Mutating a minibinder against an HPt domain-containing protein

An arginine near the end of the target's last helix offered both a positive charge and a long stem to pack against, at one end of a largely helical site. The target was an HPt domain-containing protein from a Hyphomicrobiales bacterium, and the binder had 64 residues. All structures and binding effects here were computed, not observed.

Target sequence: MAGSEKKTRAQVINPPNFLKSKVRITGSGDGIDMAAVERAEKAISHLSVEFDGWLRDEVERLFETRKRVDEEGITGQAGQDFFRVAHDLKGQATTFGYPLITETCASLCTMFDKLGNLNDLPDDVSAKFKLLADHHVDTVRALMTQKVKDREHPVGAKLAIELNSVTQQFISRYLPE

Starting binder: SELKEELLELLDEFTEAIKEDIELFRKKFADDDDDDDEIDILFNKNIDSFDEFMKTALELMLSQ

Backbone model:
Amino acid sequence: MAGSEKKTRAQVINPPNFLKSKVRITGSGDGIDMAAVERAEKAISHLSVEFDGWLRDEVERLFETRKRVDEEGITGQAGQDFFRVAHDLKGQATTFGYPLITETCASLCTMFDKLGNLNDLPDDVSAKFKLLADHHVDTVRALMTQKVKDREHPVGAKLAIELNSVTQQFISRYLPE
Amino acid sequence: SELKEELLELLDEFTEAIKEDIELFRKKFADDDDDDDEIDILFNKNIDSFDEFMKTALELMLSQ
Repeated sequence: MAGSEKKTRAQVINPPNFLKSKVRITGSGDGIDMAAVERAEKAISHLSVEFDGWLRDEVERLFETRKRVDEEGITGQAGQDFFRVAHDLKGQATTFGYPLITETCASLCTMFDKLGNLNDLPDDVSAKFKLLADHHVDTVRALMTQKVKDREHPVGAKLAIELNSVTQQFISRYLPE
Repeated sequence: SELKEELLELLDEFTEAIKEDIELFRKKFADDDDDDDEIDILFNKNIDSFDEFMKTALELMLSQ
């Protein structure tokens, strides 16, 4: 931190909105704040790029661990790694500006939470679990690839809502409590 | 663009059909007296319809 650069207060950063809160005060004032507005816009742009990079890396890891699950099965280390990445995305994605990814990963994590210690799912239940898990991963990747940050995105919101709805029906019918 | 609008209309139709099937499933599942085979048949229909919906929606998103 350069103490001479006008940032005289520490703030708890909510990265997507930090500088917008500071900039709104000048909406009707003099033009003297145009340099501050430009600095704020550049800082927001840099944070957004860094957040997208970090989140994209995690989404790629979700895809890679899903691929390992395809090869090794869900009940071993591959499944644990897959769940851990989904759980990390659930905890991080809204902060990085992707609330629909959070919702999708929360739905996926609930599937794993309800699975418990069961290693002997019937084959048809295991197939349904895998199909739904794959749809969660594909949805997350599509949301990231298309940079869907708007919770009301016409396709993305429908994907997240309907996927969660079918997933809840699956959990209720086929997974233990 | 004209193709995109047509795909969005089809996605809305799939969404409404899926919502109807999910609501029917919820009613049947909540009634514990229903036949387990009937509940399984309804879910299999729902998941098949949902699979088609997902393929359509993902294709639409990724085509942009």

The binder's second helix initially ran from that arginine, target Arg173, past His135 to Val155 and Leu159. Its first helix added contacts with target Lys158, Gln169, Ser172 and Arg173. Each design was made from, and compared with, the best design so far.

1. A57E ranked far worse. Binder Ala57, in the second helix, had rested against target Leu159, and the mutant could not be placed reliably. A larger, charged side chain probably did not suit this close, nonpolar contact.

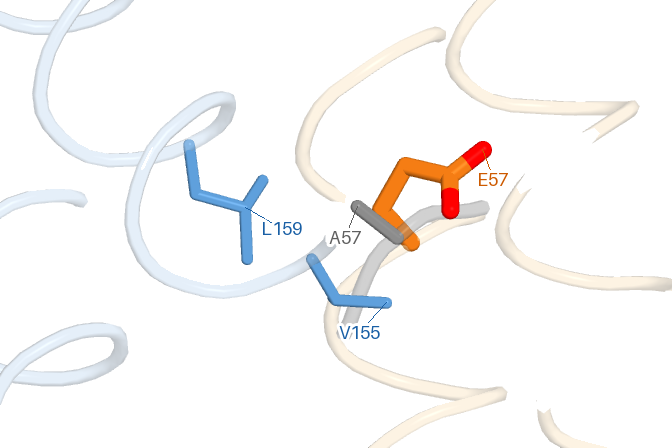
A57E beside target Val155 and Leu159, with the old side chain gray, the new one orange and target residues blue. The close-ups each come from a single predicted structure, whose polar contacts are dashed; a bond that most other predictions lack is treated as absent in the text.

2. I47Y+D51E also ranked far worse. In the second helix, Ile47 had lain against target Lys128, Leu131 and Leu132, while Asp51 had hydrogen-bonded to target His135. No dependable binding mode remained. Tyrosine may have crowded the leucines, or glutamate may have been too long for the hydrogen bond; the effects were not separated.

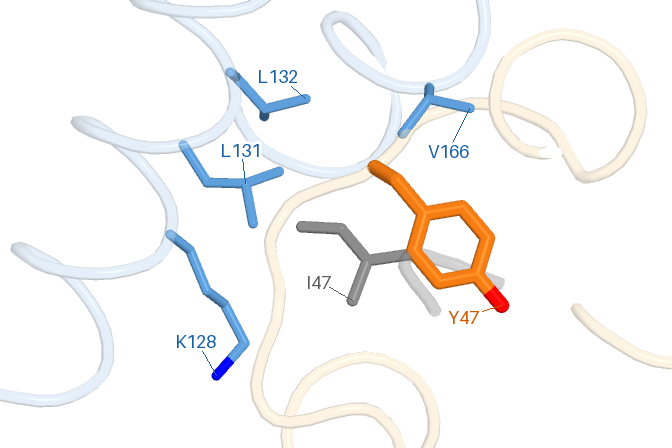
I47Y laid onto the earlier design's pose, with target Lys128, Leu131, Leu132 and Val166.

3. F29N left the ranking about the same. The first-helix Phe29 had covered target Ser172 and Arg173, which the smaller asparagine only grazed. That aromatic contact seemed dispensable, but the starting design was kept.

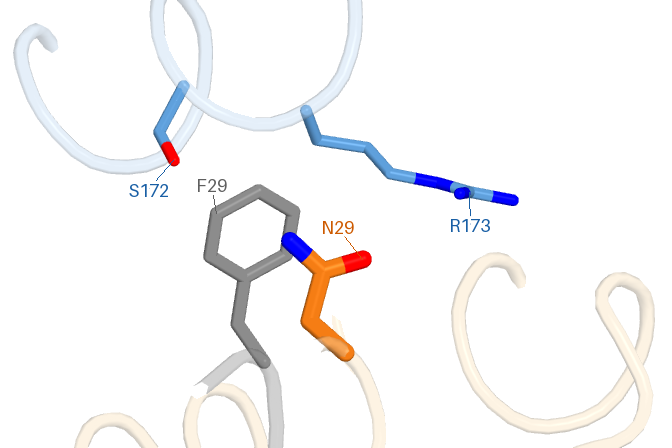
F29N near target Ser172 and Arg173.

4. D36F+F50Y+A57P ranked far worse, leaving the binder's placement uncertain. Asp36 had formed a salt bridge with target Arg173, Phe50 had sat among target His135, Glu162, Leu163 and Val166, and Ala57 had met target Leu159. Losing the charge, burying a hydroxyl or disrupting the second helix with proline could each have contributed.

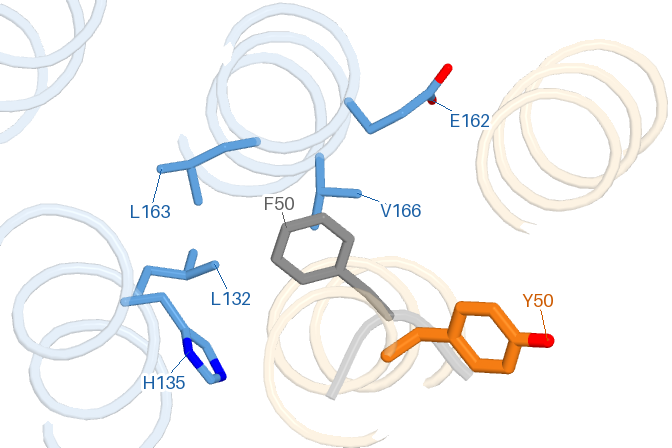
F50Y laid onto the earlier design's pose, with target Leu132, His135, Glu162, Leu163 and Val166.

5. D51T+M61L+L62K ranked better and became the best design so far. Thr51 kept the hydrogen bond to target His135 and added packing against it, plausibly through its methyl group. Near the end of the second helix, Met61 had reached target Ala142, Leu143, Gln146, Val155 and Leu159, whereas Leu61 held only Val155. Lys62 brushed target Gln146 in place of leucine's contact with Ala142. Binder Phe50 gained target Leu159, and binder Leu58 lost target Asp138. The gain came despite reduced contact at this end and could not be assigned to one mutation.

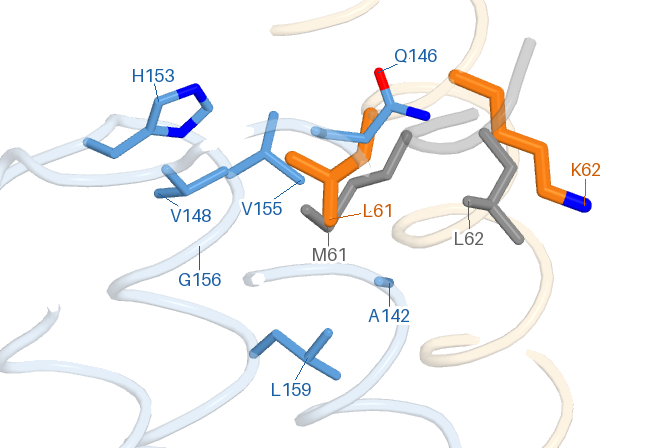
M61L+L62K with target Ala142, Gln146, Val148, His153, Val155, Gly156 and Leu159.

6. With D40Y+K62I, the design ranked far worse and had no trustworthy placement. Binder Asp40 had made a salt bridge to target Arg173 and both hydrogen-bonded to and leaned on target Tyr174. Lys62 had hardly reached the target, so replacing the small acid with a bulky, neutral ring was the likelier cause, though it was not tested alone.

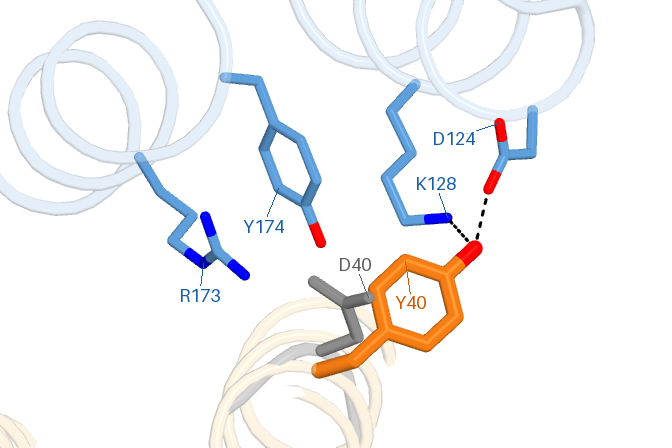
D40Y among target Asp124, Lys128, Arg173 and Tyr174.

7. L61S ranked worse. Leucine had packed against target Val155, while serine made no lasting contact. The binder shifted: its Leu7 and Leu8 met Val155 and its Phe14 met Glu162, but Phe53 lost target Lys158 and Glu162, and Met54 lost Leu159. A sizeable nonpolar side chain at 61 apparently helped seat the second helix.

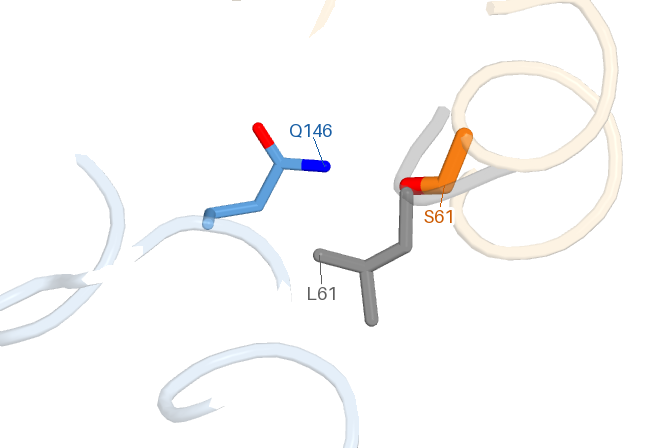
L61S with the old binder laid onto the new pose, near target Gln146.

8. L8Y+D12E made little difference to the ranking and was not kept. In the first helix, Tyr8 packed against target Val155, which leucine had only skimmed. Glu12 preserved aspartate's salt bridge to target Lys158, suggesting that either acid could serve. The extra packing brought no evident benefit.

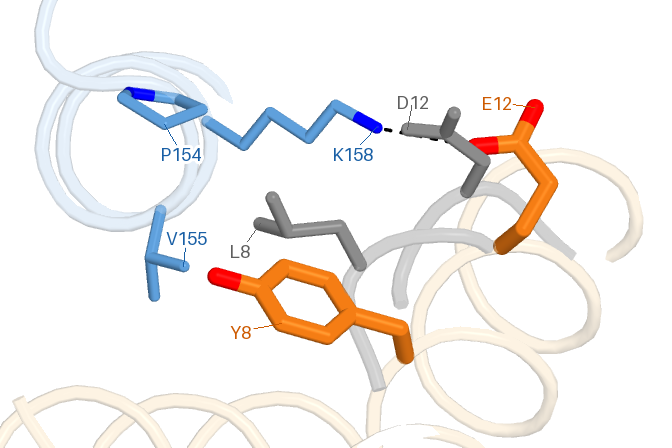
L8Y+D12E beside target Pro154, Val155 and Lys158.

9. L8I+D12I+F50Y ranked far worse, and no reliable complex emerged. Leu8 had been marginal, but Ile12 could not replace the salt bridge to target Lys158. Tyr50 added a hydroxyl where phenylalanine had fitted among target His135, Leu159, Glu162, Leu163 and Val166. Both designs containing F50Y had now fared badly, which cast suspicion on it, although both carried other mutations.

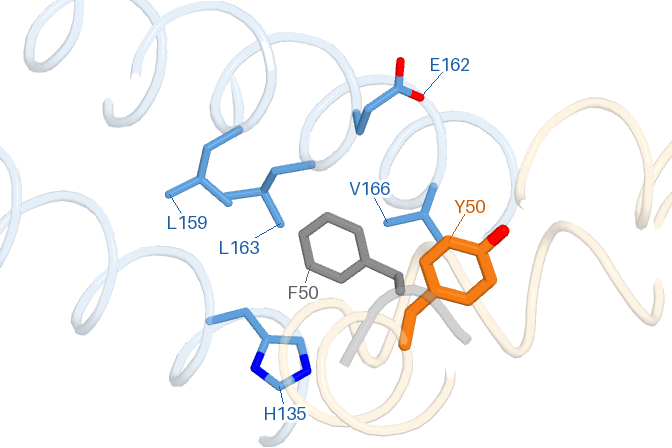
F50Y laid onto the earlier design's pose, with target His135, Leu159, Glu162, Leu163 and Val166.

10. F50L ranked better and was carried forward. Leucine kept the contacts with target His135, Leu163 and Val166 and gave up Leu159 and Glu162, while binder Leu61 picked up Leu159. The smaller nonpolar side chain probably fitted more easily between the target's helices, a reading consistent with the poor results of the tyrosine designs.

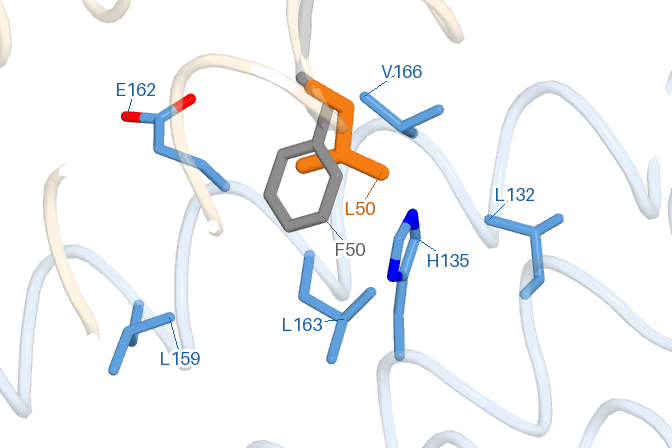
F50L among target Leu132, His135, Leu159, Glu162, Leu163 and Val166.

11. I22G+I47L ranked better, and both mutations were kept. In the first helix, Ile22 had packed against target Ser165 and Gln169; glycine retained only a faint touch on Gln169. Leu47 met target Leu131 and Leu132 just as isoleucine had. The contacts did not explain the gain, though leucine's greater tendency to form helices might have helped.

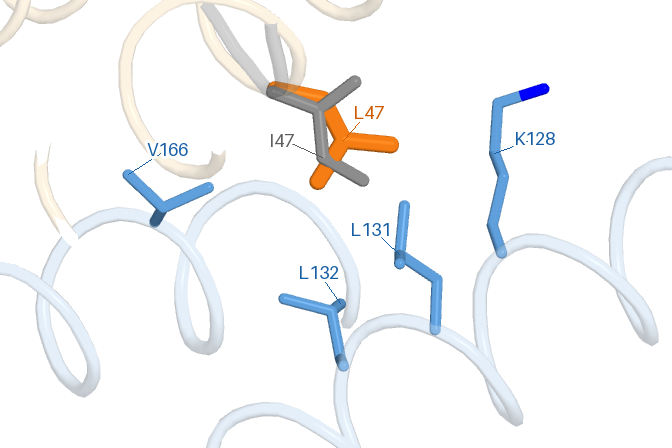
I47L with target Lys128, Leu131, Leu132 and Val166.

12. R26D+N46V ranked better and became the best design so far. In the first helix, Arg26 had lacked a stable partner, whereas Asp26 hydrogen-bonded to target Gln169. In the second, Val46 traded asparagine's hydrogen bond to Gln169 for packing on target Val166. The backbone of binder Gly22 also bonded to Gln169, binder Leu11 gained target Lys158, and binder Leu47 gained target Lys128. The pair may have worked together, moving Gln169's polar partners to the first helix while giving Val166 a nonpolar neighbor.

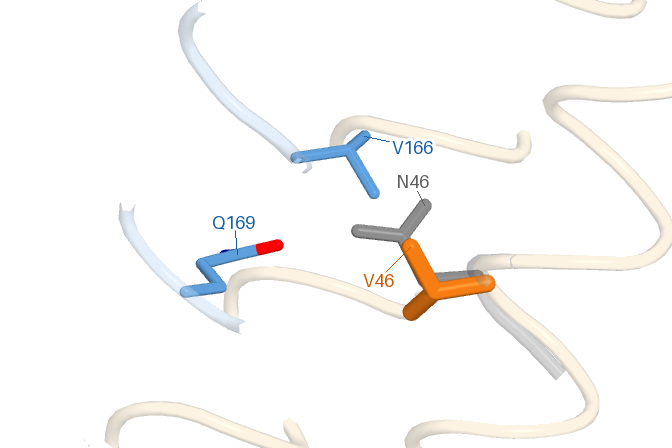
N46V beside target Val166 and Gln169.

13. D36G+I41Q+Q64E ranked about the same and was set aside. Gly36 lost the salt bridge to target Arg173, and neither residue at 41 steadily engaged the target. At the binder's tail, Glu64 kept glutamine's hydrogen bond to target His153 but lost the one to the backbone of Gln146. Neither lost interaction appeared essential in this combination.

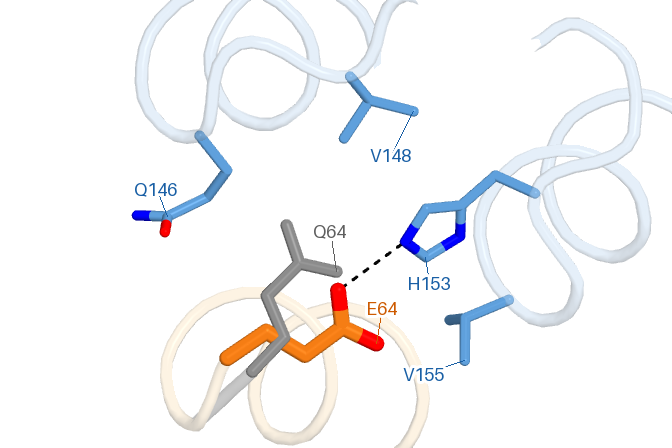
Q64E near target Gln146, Val148, His153 and Val155.

14. I39E+D40N ranked far worse. In the second helix, Glu39 replaced isoleucine's packing on target Arg173 with a salt bridge. Asn40 kept the hydrogen bond to target Tyr174 and removed a like-charge approach to target Asp124, but lost the Arg173 salt bridge and the Tyr174 packing. The first helix rearranged: Phe14 gained target Glu162 and Val166, and Asp21 paired with Arg173, while Asp12 lost Lys158 and both Gly22 and Phe25 lost Gln169. New salt bridges to Arg173 thus did not compensate, perhaps because the original pair set the binder's orientation.

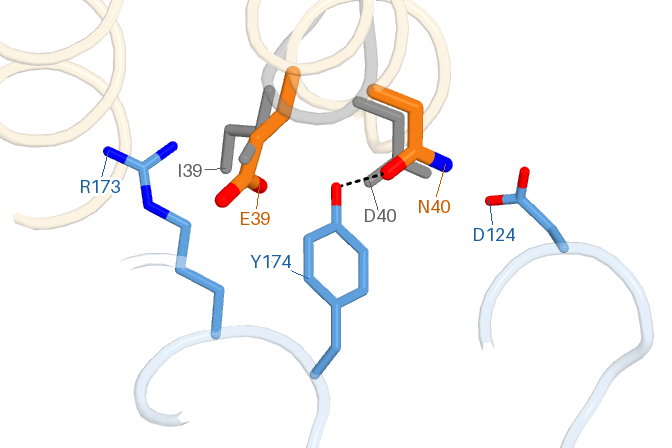
I39E+D40N with target Asp124, Arg173 and Tyr174.

15. For N44D+M54V, the ranking was essentially unchanged, and neither mutation was kept. In the second helix, Asp44 turned a glancing contact with target Lys128 into a salt bridge. Val54 lay against target His135 and Leu159, as methionine had. Binder Leu50 gained target Glu162, and binder Leu11 lost target Lys158.

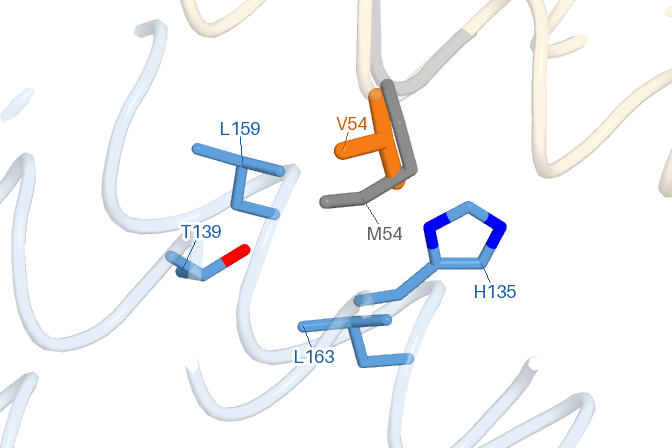
M54V, from the double mutant, with target His135, Thr139, Leu159 and Leu163.

16. M54V alone also ranked about the same and was not kept. Valine again preserved the His135 and Leu159 contacts, with the same changes at binder Leu50 and Leu11. Position 54 therefore accepted a shorter nonpolar residue, and comparison with design 15 suggested that the Asp44 salt bridge had added little.

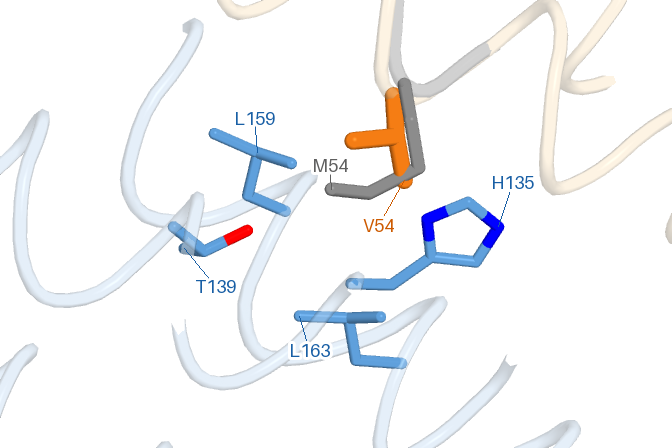
M54V alone, with target His135, Thr139, Leu159 and Leu163.

The best overall was design 12, carrying I22G+R26D+N46V+I47L+F50L+D51T+M61L+L62K. It ranked far better than the start, and its interface was predicted with confidence.

Final binder: SELKEELLELLDEFTEAIKEDGELFDKKFADDDDDDDEIDILFNKVLDSLTEFMKTALELLKSQ

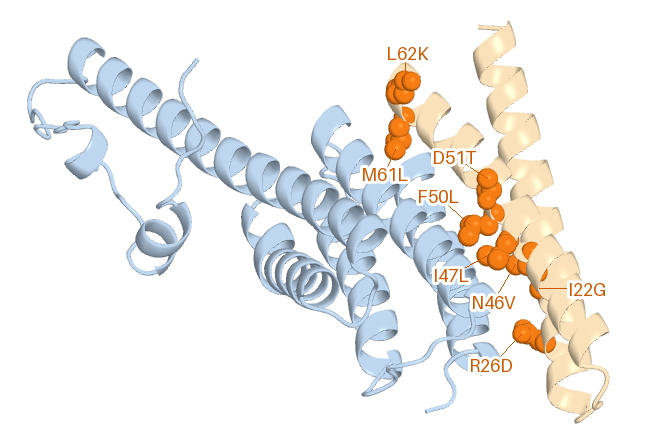
The whole final complex, with the target pale blue, the binder pale orange and side chains that differ from the start as orange spheres.

The predictions favored a second helix with a nonpolar face of modest side chains: Val46 against target Val166, Leu47 against Leu131 and Leu132, Leu50 against His135, Leu163 and Val166, Ala57 against Leu159, and Leu61 against Val155. Methionine or valine served at 54. Binder Phe43 and Phe53 also lay at the interface but were never varied.

Around this face, the favored design placed Ile39 and Asp40 at target Arg173, Thr51 at His135, an acid at 12 opposite Lys158, and Asp26 and the Gly22 backbone at Gln169. Support for these came from combined mutations, so their individual contributions remained uncertain.

The predictions argued directly against glutamate at 57 and serine at 61. Less directly, they argued against proline at 57, tyrosine at 47 or 50, and replacing Asp40. Extra peripheral packing or salt bridges brought no clear predicted gain, and a close fit appeared to matter more than additional contact.